Engineering an antibody Fv against Gsr3887

A lone histidine stands among the glutamates and aspartates of a largely helical site on Gsr3887, a protein from Gloeobacter violaceus. The structures and binding effects described here are inferred by computation, not observed.

Target sequence: MTVNVAPIAEEDQSPQPVWVGPFAAARHLGYACARSMERLRPRMPEGICWVKLNSRTVRYNLDALELWAECQGSPDVWAAAVEELRAQRAARVGVL

Starting Fv: VH: QVQLQQSGAELVKPGASVKLSCKASGYISEDDQINWVRQRPEQGLEWIGWIILSKDVTQYNEKFKGKATLTTDTSSSTAYMQLSRLTSEDSAVYFCARSRFLIPFSYWGQGTLVTVSA VL: DIVMTQSPATLSVTPGDRVSLSCRASQSVRDKLHWYQQKSHESPRLLIKYASTLASGIPSRFSGSGSGSDFTLSINSVEPEDVGVYYCQNSRKLVSTFGAGTKLELK

Here is the predicted structure of the unmutated complex.
Amino acid sequence: MTVNVAPIAEEDQSPQPVWVGPFAAARHLGYACARSMERLRPRMPEGICWVKLNSRTVRYNLDALELWAECQGSPDVWAAAVEELRAQRAARVGVL
Amino acid sequence: QVQLQQSGAELVKPGASVKLSCKASGYISEDDQINWVRQRPEQGLEWIGWIILSKDVTQYNEKFKGKATLTTDTSSSTAYMQLSRLTSEDSAVYFCARSRFLIPFSYWGQGTLVTVSA
Amino acid sequence: DIVMTQSPATLSVTPGDRVSLSCRASQSVRDKLHWYQQKSHESPRLLIKYASTLASGIPSRFSGSGSGSDFTLSINSVEPEDVGVYYCQNSRKLVSTFGAGTKLELK
């Protein structure tokens, strides 16, 4: 089974993810303030759920955050979701 | 292309169990999900759950926990749904459909009619 | 958990009419809303993905709009072959839900 070199067929590509700042990310997960995201970041994979644009600026992928939150307690489901998120990101970068 | 072939119609008595199959062919990915959807007569679509085809990783609609059990046979690319303790309310067409995380149901099986009759 | 409410339940139309079908979600699904068409005795068919993107092979008379919790499927000139039931589906969560459907029929 080919898992990571073949391009994802057009019918299987998701739209570009929405990247948001910490306030929107916290609200999306049901937290009262953006500071909660600072505590959560170490629990989430960098590059998948969040990226640093510079030392002061962090952006969060809403689709990845939702999957991460939904998969708490289910590490096998989360591992499969991460593989899909990586494949989708790679497909978008490879096609300008 | 991906094709989903479902097992044939079932006529069963109340209290029995039935095991439906959905065989996937064509391009298959480790992350492919086989979803199961119930459609009772003259009614809409009800999502039952999914299983990742190459792994026994599942998610269920809470309504169907205890009623439906999803499994796979990875060697034959086949997903199964067992329905237990059947009643007349379980009489329906059962579809399988392929998705991936975040991807809608682009490929559907032809459906399997299950009739539960005394 | 997310309830999808479709209206109207039934829509009677004449070929050539422009029609709109409504789908509302009980909480935001962002753009994770898809539309399916089911003709009599057939499997459902994906029409619109991510609220507004036509699926492969779908005629351009179909279109989708909306985001968040209010969505519309439009057919700008209904053809007789469009008779069937139309379902919306949310895929924002690992647990998917469908609306009850809108039946499109000819007068």

Binder residues are marked HC (heavy chain) or LC (light chain), and unmarked residues belong to the target. Numbering runs sequentially along each chain. Each step mutates the reference, the best design so far, which is initially the starting Fv.

Step 1. HC Ser29Glu/Ile103Val and LC Arg30Lys/Leu94Ser are introduced together. HC Ser29 makes no steady contact, while HC Ile103, in CDR-H3, rests against Asp12 and Ser14. LC Arg30, in CDR-L1, touches Leu62 and forms salt bridges with Asp63 and Glu66, and LC Leu94, in CDR-L3, meets Glu70. The mutations leave the predicted hold on the target far looser. No reliable pose emerges, so the cause cannot be traced.

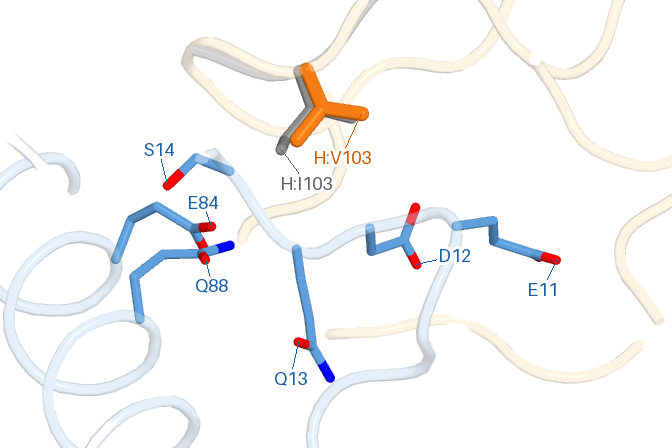
HC Ile103Val laid onto the reference pose near Asp12 and Ser14, with the old side chain gray, the new one orange and target residues blue. Here and below, any dashes link polar atoms that lie close in one sampled model; a bond that most other predictions lack is treated as absent in the text.

Step 2. HC Tyr27His/Phe101Trp/Ile103Leu accompanies LC Asp31Ser. HC Phe101 lies across Val77, Ala80, Ala81 and Glu84, and HC Ile103 across Asp12 and Ser14. LC Asp31 grazes Pro15, and HC Tyr27 is free. Predicted affinity roughly matches the reference. HC Trp101 keeps Ala81 and Glu84, and HC Leu103 keeps its predecessor's partners, suggesting tolerance for similar hydrophobic side chains.

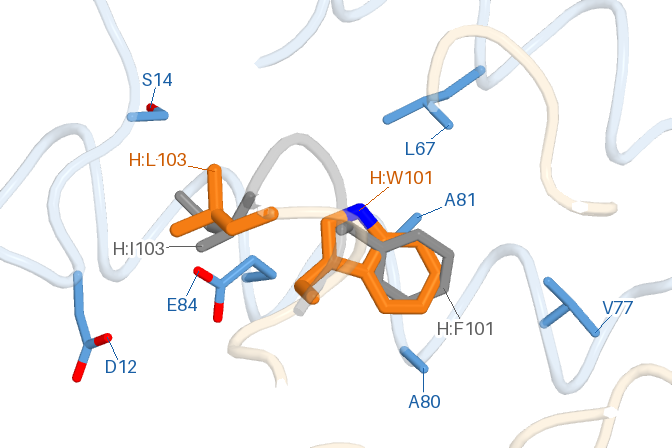
HC Phe101Trp/Ile103Leu with Asp12, Ser14, Ala81 and Glu84.

Step 3. HC Ile52Val, in CDR-H2, and LC Asp31Tyr replace residues that only brush Ala80 and Pro15, respectively. The computed change is probably neutral. LC Tyr31 leans on Pro15 and hydrogen-bonds to Asp63, but HC Leu102 loses its contact with Asp63, which may offset the gain.

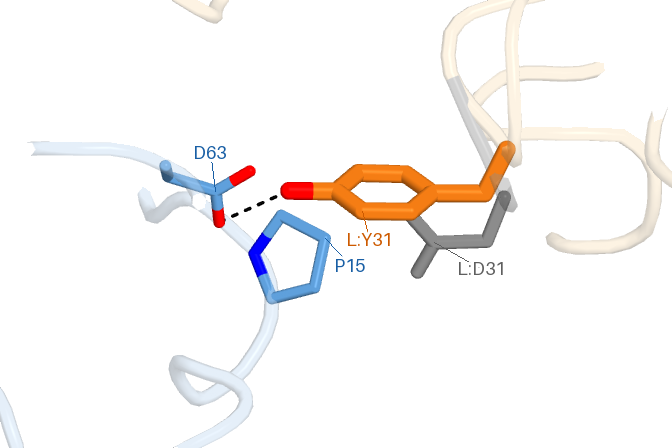
LC Asp31Tyr with Pro15 and Asp63.

Step 4. HC Val57Gln/Arg100Lys/Phe101Leu joins LC Arg30Leu. HC Val57 covers Asp76 and Val77, HC Arg100 touches Asp12 and pairs with Glu84, and HC Phe101 covers the patch around Ala81. LC Arg30 bridges Asp63 and Glu66. Predicted binding is severely impaired. The variant has no dependable pose, though shrinking the hydrophobic contact and removing a positive charge could both contribute.

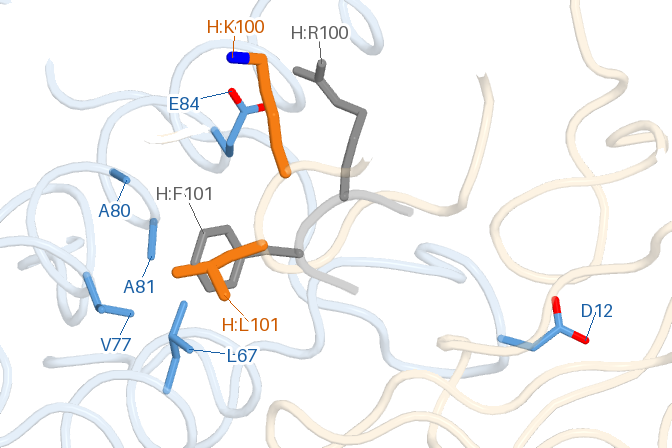
HC Arg100Lys/Phe101Leu with Asp12, Val77, Ala81 and Glu84.

Step 5. HC Asp31Pro, in CDR-H1, removes a negative charge close to Glu83 and Glu84, while LC Tyr50Gly, in CDR-L2, removes a ring lying against Ser14 and Pro15. The Fv is predicted to remain about as good a binder. HC Pro31 contacts Glu84, and LC Gly50 contacts nothing. Relief of repulsion may balance the lost packing.

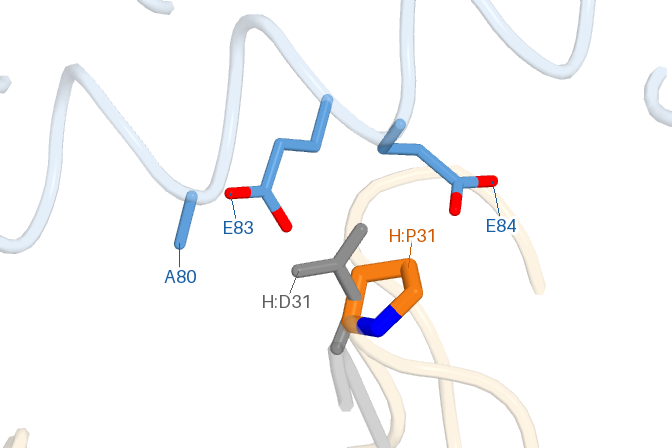
HC Asp31Pro with Ala80, Glu83 and Glu84.

Step 6. HC Val57Ile/Leu102Met is combined with LC Tyr50Asp/Leu94Tyr. In that order, the old residues touch Asp76 and Val77, Asp63 and Leu67, Ser14 and Pro15, and Glu70. The modelled hold becomes looser. HC Met102 additionally reaches Leu85, and LC Tyr94 reaches Cys71 and Val77, but HC Ile57 loses Val77 and LC Asp50 loses Ser14. The added carboxylate may also suit this acidic surface poorly.

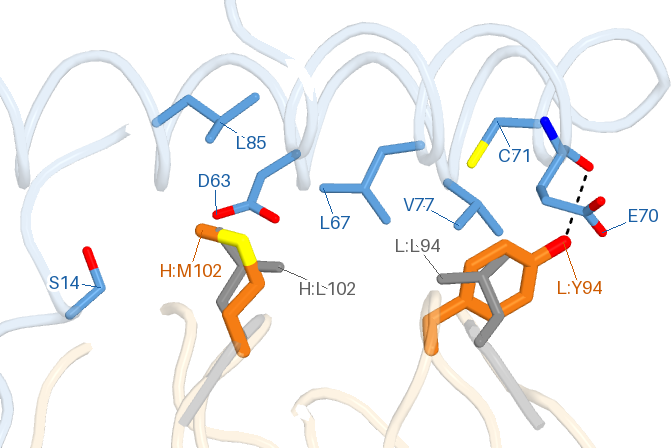
HC Leu102Met and LC Leu94Tyr with Leu67, Glu70, Cys71, Val77 and Leu85.

Step 7. The mutations are HC Gln59Pro/Tyr107Thr and LC Arg30Leu/Asp31Glu. HC Tyr107 hydrogen-bonds to Glu11, and LC Arg30 pairs with Asp63 and Glu66. HC Gln59 and LC Asp31 only skim Val77 and Pro15. Computed affinity falls below the reference. LC Leu30 touches His28, and the other new residues make no steady contact. The missing salt bridges and hydrogen bond are plausible causes.

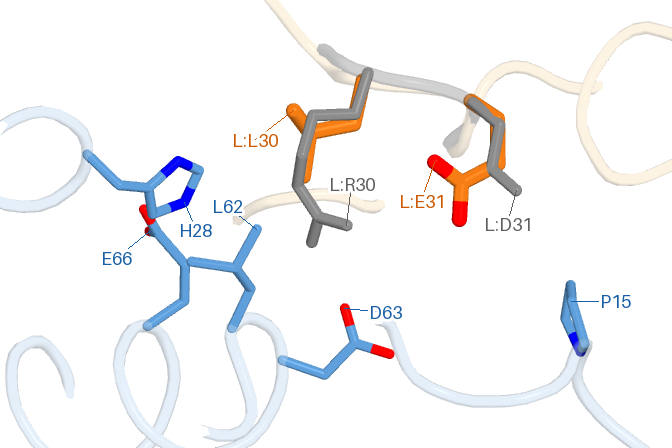
LC Arg30Leu/Asp31Glu with Pro15, His28, Asp63 and Glu66.

Step 8. HC Glu30Thr/Asp31Tyr replaces neighboring acids in CDR-H1. The first has no steady partner, and the second sits near Glu83 and Glu84. The variant is predicted to be a better binder and becomes the reference. HC Tyr31 rests on Glu83 and hydrogen-bonds to it, while HC Thr30 stays free. Elsewhere, the HC Phe101 backbone bonds to Gln88, although HC Arg100 loses its salt bridge and HC Tyr107 its hydrogen bond. Less repulsion and closer packing probably help, but the mutations' shares cannot be separated.

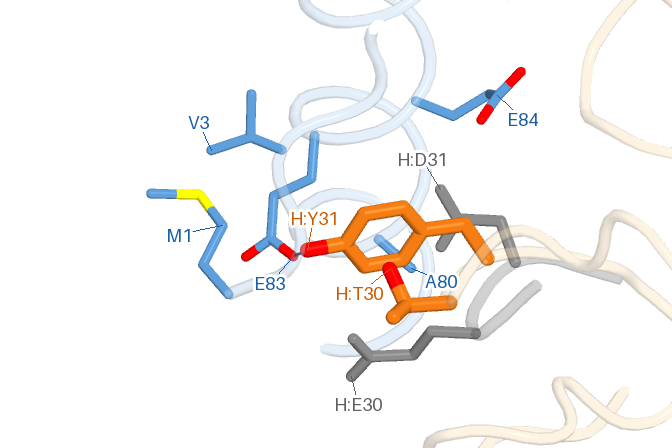
HC Glu30Thr/Asp31Tyr with Ala80, Glu83 and Glu84.

Step 9. HC Tyr31His/Trp50Leu/Val57Lys/Tyr107Asn alters all the heavy-chain CDRs. HC Tyr31 bonds to Glu83, HC Trp50 and HC Val57 share Val77, and HC Tyr107 lightly touches Ala9, Glu11 and Asp12. Modelled binding is impaired. HC His31 hydrogen-bonds to Glu84 and HC Lys57 pairs with Asp76, but HC Leu50 and HC Asn107 fall out of contact. The new polar interactions apparently fail to repay the lost aromatic contacts.

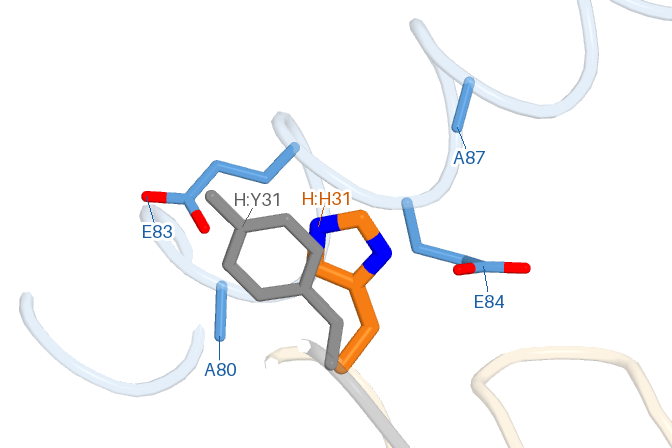
HC Tyr31His with Glu83 and Glu84.

Step 10. LC Arg92Pro/Leu94Phe changes CDR-L3, where the arginine hydrogen-bonds to His28 and pairs with Glu66, and the leucine touches Glu70 and Cys71. The result is a weaker predicted binder. LC Phe94 extends to Ser74 and Val77 but lacks the earlier backbone bond to Glu70, and LC Pro92 has no partner. Wider packing seems a poor exchange for these polar links.

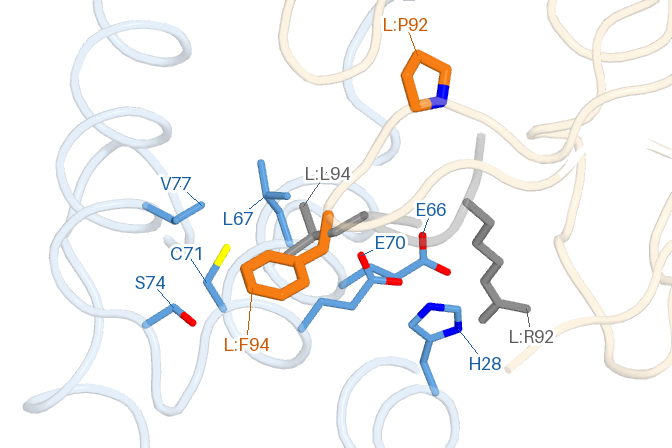
LC Arg92Pro/Leu94Phe with His28, Glu66, Glu70, Cys71 and Val77.

Step 11. HC Tyr31Val/Arg100Leu accompanies LC Ala55Glu/Lys93Gly. HC Tyr31 bonds to Glu83, HC Arg100 rests on Glu84, LC Lys93 pairs with Glu70, and LC Ala55 is free. The predicted hold stays about as it was. HC Val31 touches Ala80, Glu83 and Glu84, HC Leu100 keeps Glu84, and LC Gly93 gives up the salt bridge. HC Thr30 and HC Lys55 now engage Glu83, perhaps compensating.

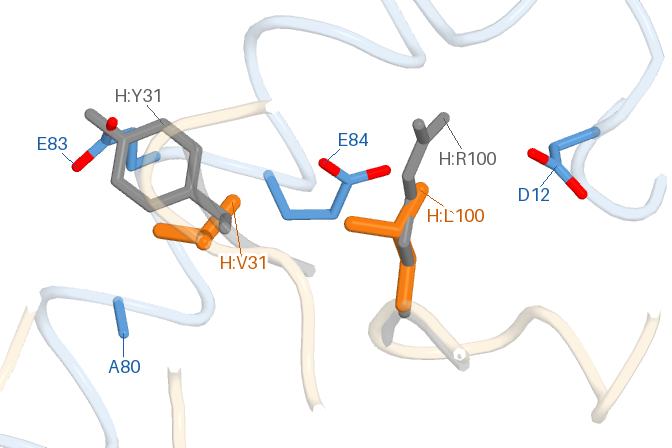
HC Tyr31Val/Arg100Leu with Ala80, Glu83 and Glu84.

Step 12. HC Tyr31Arg/Arg98Leu/Leu102Gly/Ile103Val falls mostly in CDR-H3. HC Tyr31 bonds to Glu83, HC Arg98 pairs with Asp12, HC Leu102 nestles against Asp63, Leu67 and Leu85, and HC Ile103 meets Asp12 and Ser14. Predicted affinity decreases. The pose shifts, and HC Arg31 pairs with Glu84, but HC Leu98 and HC Gly102 lose contact and HC Val103 barely reaches the target. A loosened CDR-H3 likely outweighs the new salt bridge.

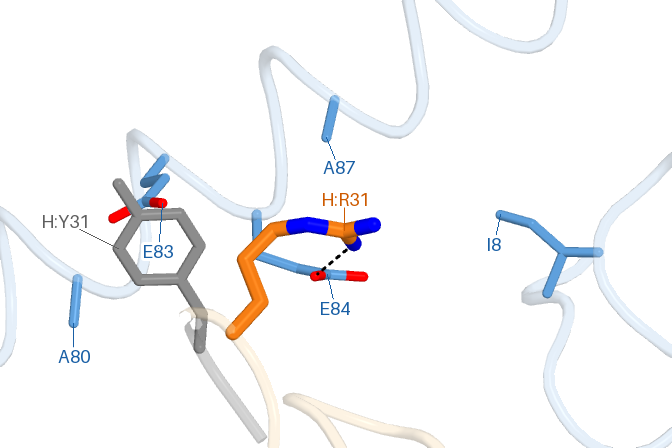
HC Tyr31Arg with Glu83, Glu84 and Ala87.

Step 13. HC Phe101Trp is paired with LC Arg30Tyr. The phenylalanine spans Leu67, Val77, Ala80, Ala81 and Glu84, while the arginine touches His28 and Leu62 and bridges Asp63 and Glu66. By computation, this is probably a much worse binder. HC Trp101 loses only Ala80, whereas LC Tyr30 retains only His28. Since the tryptophan was tolerated among the mutations of step 2, the lost salt bridges are the likelier cause.

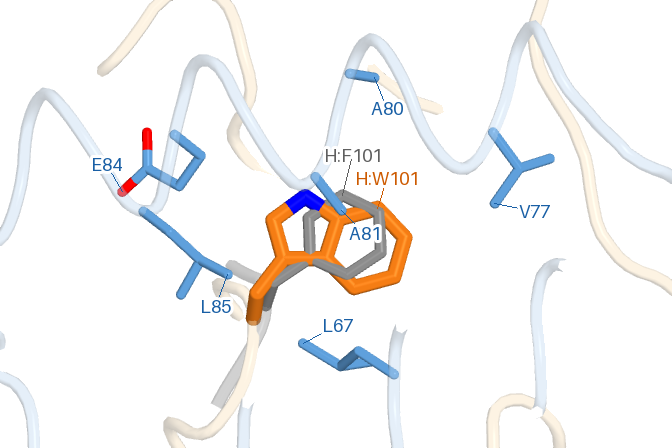
HC Phe101Trp with Leu67, Val77, Ala80, Ala81 and Glu84.

Step 14. HC Ile52Trp/Tyr107Lys replaces light contacts, the first with Ala80 and the second with Ala9, Glu11 and Asp12. Binding is predicted to be impaired. HC Trp52 settles against Ala80, but HC Lys107 finds no partner despite the nearby acids. HC Tyr31 and HC Ser106 lose hydrogen bonds and LC Lys93 its salt bridge, suggesting a wider disturbance of the fit.

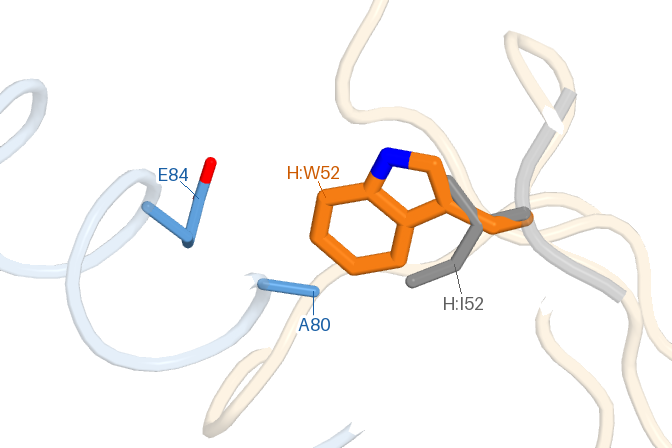
HC Ile52Trp with Ala80 and Glu84.

Step 15. HC Val57Asn/Arg100Ile joins LC Lys49His/Lys93His. HC Val57 covers Asp76 and Val77, and HC Arg100 touches Glu84. The framework residue LC Lys49 bonds to the Glu10 backbone, and LC Lys93 pairs with Glu70. The Fv becomes a far weaker predicted binder. In a shifted pose, HC Asn57 loses Asp76, HC Ile100 keeps Glu84, LC His49 loses the backbone bond, and LC His93 hydrogen-bonds to Glu70. Shedding so much positive charge may weaken attraction to the site.

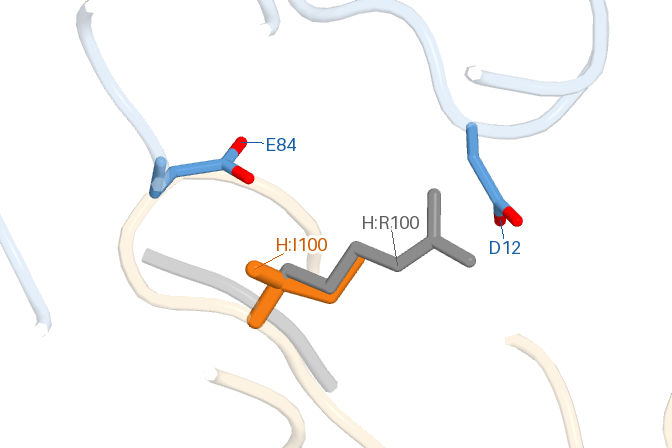
HC Arg100Ile with Asp12 and Glu84.

Step 16. HC Arg100Gly/Ile103Arg/Ser106Thr accompanies LC Lys93Arg. HC Arg100 rests on Glu84, HC Ile103 meets Asp12 and Ser14, HC Ser106 bonds to the Glu11 backbone, and LC Lys93 pairs with Glu70. The predicted hold becomes tighter, and the variant becomes the reference. The pose shifts, with HC Arg103 forming salt bridges to both Asp12 and Glu84. HC Gly100 and HC Thr106 only graze the target, and LC Arg93 touches Glu70 without a salt bridge. The positive charge of CDR-H3 appears better placed, possibly in room left by the glycine, although no variant isolates this effect.

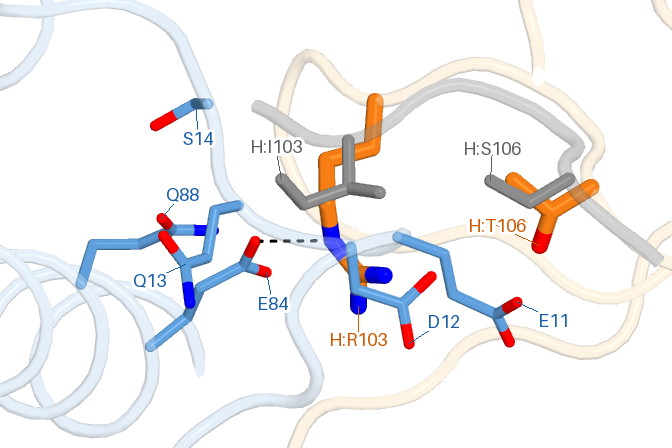
HC Ile103Arg/Ser106Thr with Glu11, Asp12, Ser14 and Glu84.

The best design carries HC Glu30Thr/Asp31Tyr/Arg100Gly/Ile103Arg/Ser106Thr and LC Lys93Arg, from steps 8 and 16. It is predicted to bind far better than the starting Fv, with a confidently modelled interface.

Final Fv: VH: QVQLQQSGAELVKPGASVKLSCKASGYISTYDQINWVRQRPEQGLEWIGWIILSKDVTQYNEKFKGKATLTTDTSSSTAYMQLSRLTSEDSAVYFCARSGFLRPFTYWGQGTLVTVSA VL: DIVMTQSPATLSVTPGDRVSLSCRASQSVRDKLHWYQQKSHESPRLLIKYASTLASGIPSRFSGSGSGSDFTLSINSVEPEDVGVYYCQNSRRLVSTFGAGTKLELK

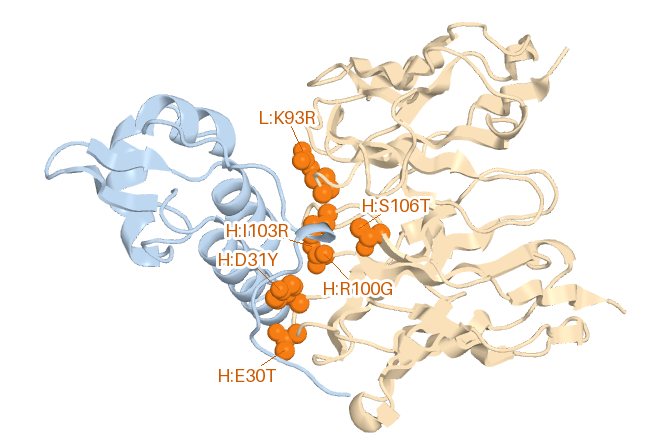
The final complex, with the target pale blue, the binder pale orange and side chains that differ from the start as orange spheres.

The predictions favor well-placed positive charges around a hydrophobic center. Arginines at HC 98 and HC 103 meet Asp12, with the latter also reaching Glu84. LC Arg30, LC Lys32 and LC Arg92 serve Asp63 and Glu66. At the center, an aromatic ring at HC 101 and leucine at HC 102 cover the patch around Leu67, Val77 and Ala81, flanked by HC Trp50, HC Val57 and LC Leu94. Near Glu83, the predictions favor uncharged residues at HC 30 and HC 31, here threonine and tyrosine, and near Glu11 they favor keeping HC Tyr107.

They disfavor acids facing Glu83 and Glu84, and giving up established contacts for bulk or charge elsewhere. Every variant replacing LC Arg30, LC Leu94, HC Val57, HC Leu102 or HC Tyr107 is predicted to bind worse, though each also carries other mutations. Of these positions, the evidence points most clearly to keeping arginine at LC 30.